# Mutating a minibinder against MAIP1

Our target is MAIP1 (UniProt Q8WWC4), with this sequence: STEEKPQQHQKTKMIVLGFSNPINWVRTRIKAFLIWAYFDKEFSITEFSEGAKQAFAHVSKLLSQCKFDLLEELVAKEVLHALKEKVTSLPDNHKNALAANIDEIVFTSTGDISIYYDEKGRKFVNILMCFWYLTSANIPSETLRGASVFQVKLGNQNVETKQLLSASYEFQREFTQGVKPDWTIARIEHSKLLE

The starting minibinder, our first reference, is: SPEKEEWSWKAFEKYKQGELDKALEIFKELVKKYPDHLEALVMMGLLYLEKGDPRKAIEVLETAISMAPEYVFIYKLLGEMLQELGKHEEAEKYRQKAERLRNE

In silico complex, binder last:
Amino acid sequence: STEEKPQQHQKTKMIVLGFSNPINWVRTRIKAFLIWAYFDKEFSITEFSEGAKQAFAHVSKLLSQCKFDLLEELVAKEVLHALKEKVTSLPDNHKNALAANIDEIVFTSTGDISIYYDEKGRKFVNILMCFWYLTSANIPSETLRGASVFQVKLGNQNVETKQLLSASYEFQREFTQGVKPDWTIARIEHSKLLE
Amino acid sequence: SPEKEEWSWKAFEKYKQGELDKALEIFKELVKKYPDHLEALVMMGLLYLEKGDPRKAIEVLETAISMAPEYVFIYKLLGEMLQELGKHEEAEKYRQKAERLRNE
């Protein structure tokens, strides 16, 4: 049985994402409090995280379908431009693996939160969100070396193999007075698929 | 108060510049003048964590809950920090307090 190794890999990946690092968790929660205290009294990290999960499912599907025009209002221009070439060059099965179904996102984690001003005094917040999702895309295991594989037992002895993948989306919002309060995706990483 | 906001932003700028000791000094002076300034106490907690002093961070966060005992998130912070220090019984006390407040 490989249960020990798959569990160890997932536990290790959670530790890398800060789940088992209580000091990192505390820093993140304090920074979320600072957004509320200094920037936006209606900000909630819980509501933000749920919205980010929805955005991840939506954006990842559009990426897999190469519908880049529909991403122009959601993803920073420079990021989208770089992604077009990478996504278009992927085999179809790798493109399909980019798409995360909302029901199959099994773990969402808040990573680093950055609060800063630029040299013009504009106020920014960046929130890194990490997502772990299952896919049935037919990708050779050598391409996904190191990825966790789950087997789902069906009641009639059929076994469906699903692979666990991760992605990191960094969200950015300008909180400068008078600026429309929109979140833009400023960085996208799909582990093992997009570098 | 405009003065409280101005000092808080000055200290926050020092923090963003990596000048942790200077930011901490400003927040200490702010708390002297405004002892019920919750944001300053929570920022001091963050600064002590960045400086690698979780015991001081716990101390200032405990001061924060004495000022604002209804803020559930502070009890959750204390629970996680005490767990990291191996003080499991104290951590559980704060976690139970946080749960009682959420259910009220």

Every structure and binding effect here is a model's prediction, and experiments might tell a different story.

## F73Q+K76W

We begin in binder helix 5, where F73 rests on target F33 and K76 sits near the similarly charged target R29. With F73Q+K76W, predicted binding is flat, so we keep the reference. The mutant cannot be placed reliably on the target, which leaves no contacts to interpret.

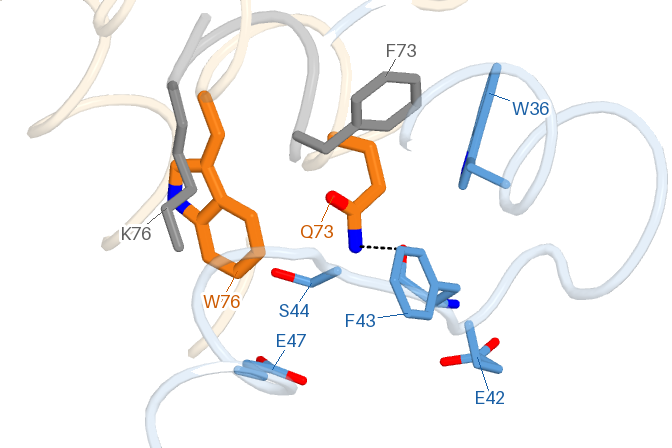
F73Q+K76W, with old side chains in gray, new ones in orange, and target residues including W36 and F43 in blue. Throughout, dashed lines are the polar contacts of just the one model drawn; the discussion ignores those that don't recur across predictions.

## V42A+M43L

In binder helix 3, V42 touches target I30 and F33, and M43 touches target L34. Carrying V42A+M43L, the binder is expected to attach about as firmly, and the reference stays. A42 keeps only F33, while L43 reaches both F33 and L34, and binder S8 gains a hydrogen bond to target Y38. Gains and losses may cancel.

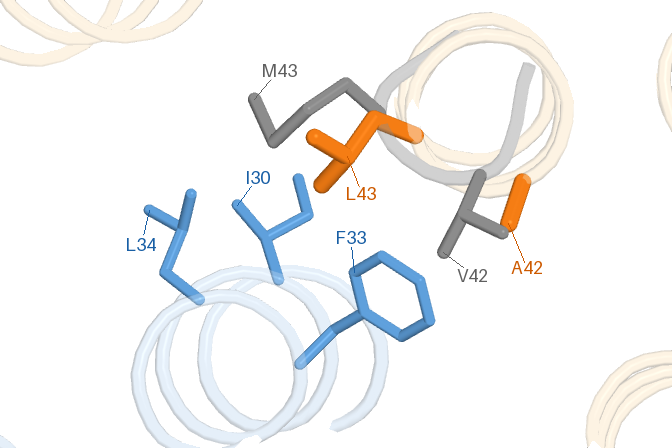
V42A+M43L beside target I30, F33 and L34.

## E13R+V42A+M43L

Now take that same pair and add E13R, reversing a binder charge that lies against target Y117. Predicted affinity declines from the reference, and we drop the mutant. No dependable pose emerges to explain why, but since the pair alone is neutral, E13R is the likely cause.

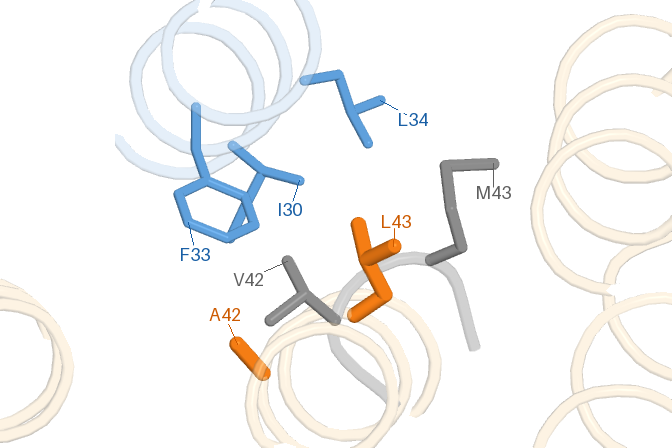
The V42A and M43L mutations of this mutant, with target I30, F33 and L34.

## K16R+V42A

Binder K16 touches target I115 and hydrogen-bonds to its backbone, while V42 meets target I30 and F33. With K16R+V42A applied, binding is predicted to be enhanced, and this becomes our reference. R16 lies against target Y116, and A42 retains F33. Arginine's flat end may suit an aromatic neighbor, though this comparison cannot credit either mutation alone.

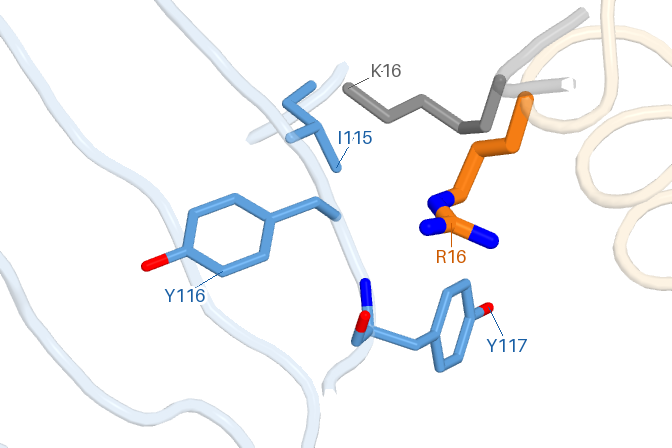
K16R beside target I115, Y116 and Y117.

## R16E+M43L+Y71H

Here we replace binder R16, on target Y116; M43, on target L34; and the loop residue Y71, which grazes target W36. R16E+M43L+Y71H sends predicted binding down, so the reference holds. E16 forms a salt bridge with target K31, L43 touches target I30 and L34, and H71 has no lasting partner. Despite other gains, binder S8, A42 and L77 lose contacts, which may outweigh the new bridge.

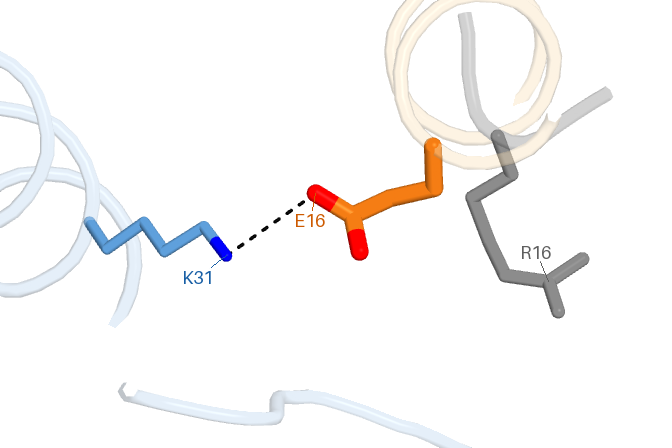
R16E with target K31.

## R16K+I74M

Binder R16 again starts on target Y116, while I74 in helix 5 makes no consistent contact. Carrying R16K+I74M, the binder is expected to attach less firmly, and we keep neither mutation. K16 holds Y116, M74 reaches target F33, and binder E5 pairs with target K123. Binder L77 and E84 lose target R29 and I23, respectively, so perhaps methionine disturbs how helix 5 sits.

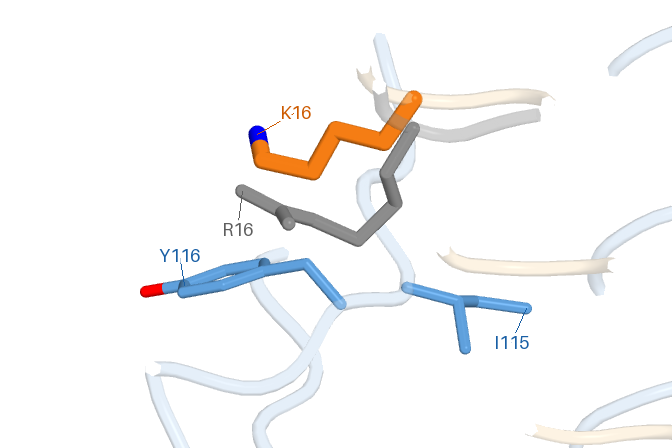
R16K with target I115 and Y116.

## R16K

What about R16K alone, at the binder position touching target Y116? Predicted affinity shows no real departure from the reference, so R16 stays. K16 touches target I115 and hydrogen-bonds to target Y117. Either positive side chain seems acceptable, which points to I74M as the liability in the previous mutant.

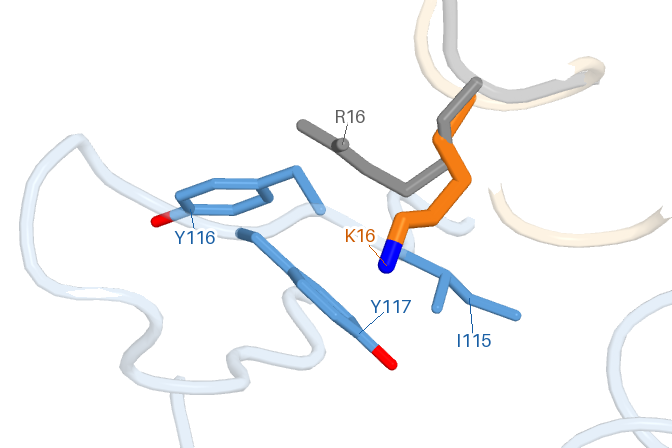
R16K beside target I115, Y116 and Y117.

## R16K+A42V+M43L+L77Q

Binder R16, A42 and M43 touch target Y116, F33 and L34, respectively, and L77 spans target V26, R29 and I30. With R16K+A42V+M43L+L77Q applied, modelled binding is enhanced, and we carry all four forward.

The binder settles into a shifted position. V42, L43 and Q77 all meet target F33, L43 also holds L34, and K16 only brushes target I115. Binder W9 gains target L34 and I115, although some contacts elsewhere disappear. The new seating may explain the benefit. Notice that only M43L+L77Q now separates us from the start.

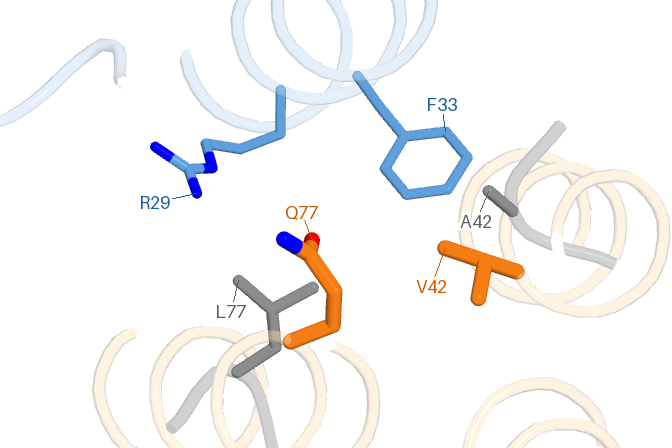
L77Q and A42V with target R29 and F33.

## K16Q+L47F+Q77L+E84Q

In this reference, binder K16 and L47 skim target I115 and I30, Q77 touches target F33, and E84 touches target W25. K16Q+L47F+Q77L+E84Q takes predicted binding down, and we set it aside. Q16 and Q84 keep much the same contacts, and F47 settles against I30, but L77 leaves F33 and only grazes W25. Binder E39 also loses its salt bridge to target K41, and W9 loses target L34. These scattered losses may account for the decline.

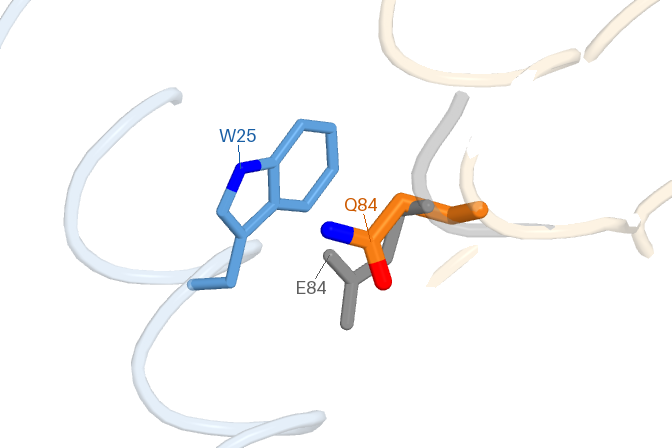
E84Q with target W25.

## L49M+E84Q

Binder L49 lies against target V26, and E84 against target W25. Carrying L49M+E84Q, the binder is expected to attach more firmly, making this the reference. M49 and Q84 keep the same partners, so the contacts don't explain the gain. A flexible methionine or an uncharged glutamine might fit better, but we cannot separate the two.

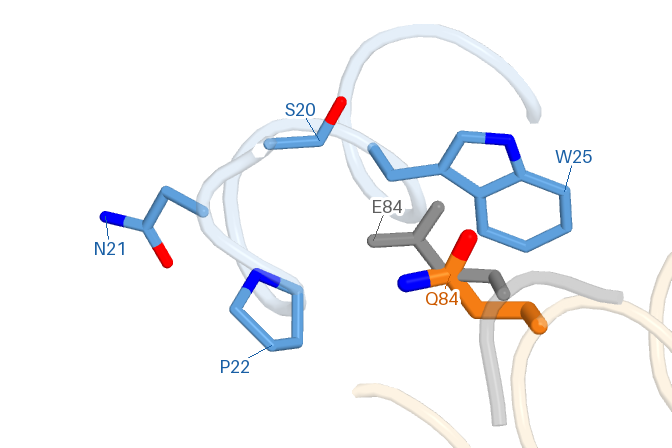
E84Q with target S20, N21, P22 and W25.

## V42F

Next, V42F puts an aromatic ring where binder V42 touches target F33. Predicted affinity declines sharply from the reference, so valine stays. F42 still touches F33, but binder W9 loses target L34, M49 loses target V26, and H37 loses its hydrogen bond to target Y38. Since alanine and valine are both tolerated here, the bulky ring probably pushes other parts of the interface apart.

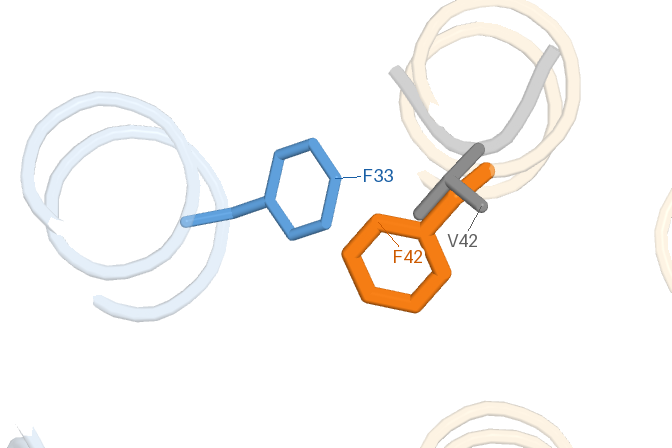
V42F with target F33.

## E80D

Binder E80 rests on target W25 and forms a salt bridge with target R29. E80D, which shortens the side chain but preserves its charge, leaves predicted binding flat, and we retain E80. D80 gives up W25 but keeps the bridge, and binder Q77 gains a hydrogen bond to R29. Exact length appears to matter little here.

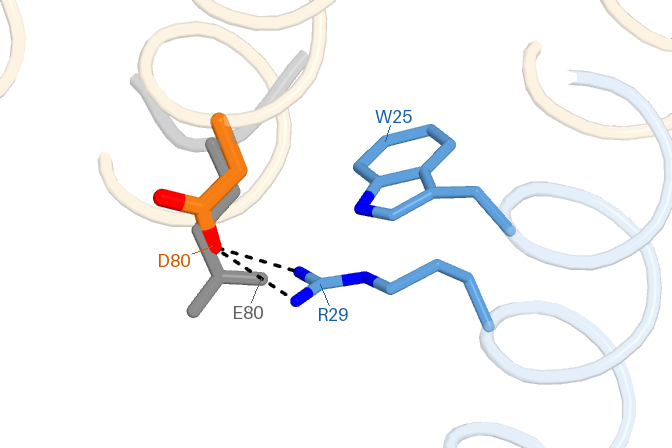
E80D with target W25 and R29.

## K16Q+V42A+Q77L

Binder K16 brushes target I115, while V42 and Q77 both meet target F33. With K16Q+V42A+Q77L applied, binding is predicted to be maintained, and the reference is unchanged. Q16 has no stable contact, A42 keeps F33, and L77 turns to target R29. New contacts from binder L46 and E50 may offset what is lost. So glutamine at 77 does not look indispensable.

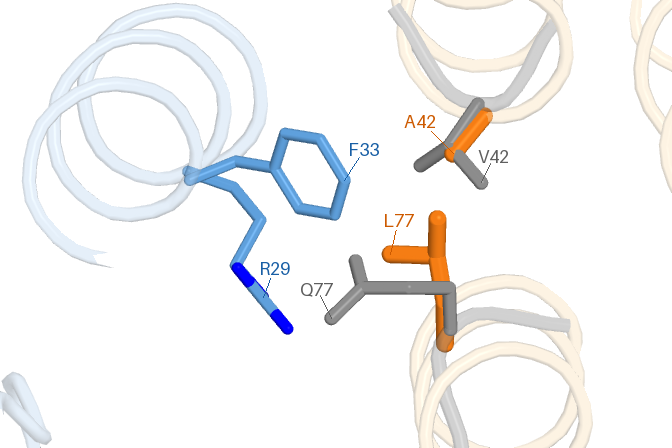
Q77L and V42A with target R29 and F33.

## K16Q+E19D+Y71H

Binder K16 makes only glancing contact with target I115, and the binder's loop residues E19 and Y71 have no regular target partners. With K16Q+E19D+Y71H, predicted binding is flat, and the reference stands. None of the replacements engages the target consistently, which probably explains the indifference.

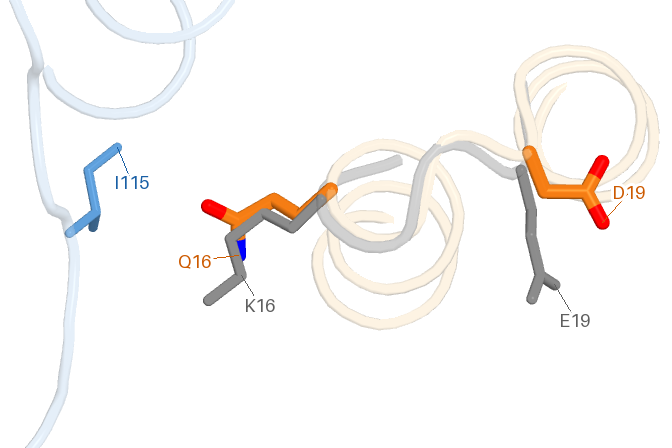
K16Q and E19D with target I115.

## M43L+L49M+L77Q+E84Q

These four mutations distinguish our best design from the start. It is predicted to bind far better than the starting binder, with moderate confidence in the modelled interface.

Its sequence is: SPEKEEWSWKAFEKYKQGELDKALEIFKELVKKYPDHLEALVLMGLLYMEKGDPRKAIEVLETAISMAPEYVFIYKQLGEMLQQLGKHEEAEKYRQKAERLRNE

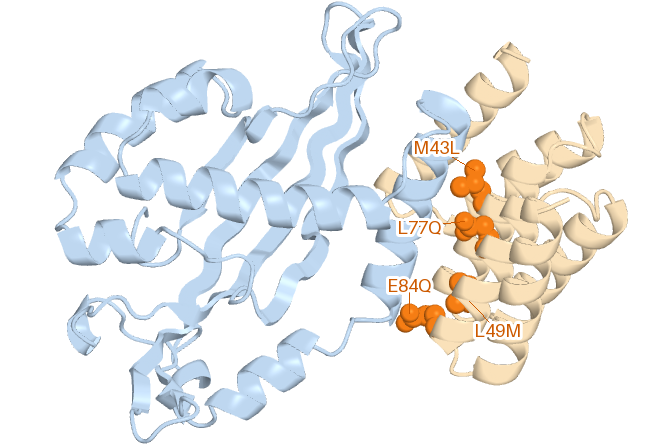
The whole final complex, with the target pale blue, the binder pale orange, and side chains that differ from the start as orange spheres.

So what does this target want? The predictions favor a largely hydrophobic surface around target I30, F33 and L34, supplied by binder V42, L43, L46 and F73, with Q77 alongside. Position 42 does well with a small side chain, valine or alanine. On binder helix 1, the aromatic W9 and F12 cover target L34 and I115, while S8 and the loop residue H37 hydrogen-bond to target Y38, though none of these four is tested by mutation.

Around that core, the favored design pairs acidic binder residues E39, E50 and E80 with target K41, R27 and R29, and aspartate also serves at 80. Binder M49 and Q84 are favored together, facing target V26 and W25. Binder position 16 is permissive, accepting lysine, arginine or, in some combinations, glutamine.

The predictions argue most strongly against a bulky ring at binder position 42, and less directly against E13R and I74M. They also favor preserving the fit of the whole interface, since a mutant can gain a salt bridge and still fare worse.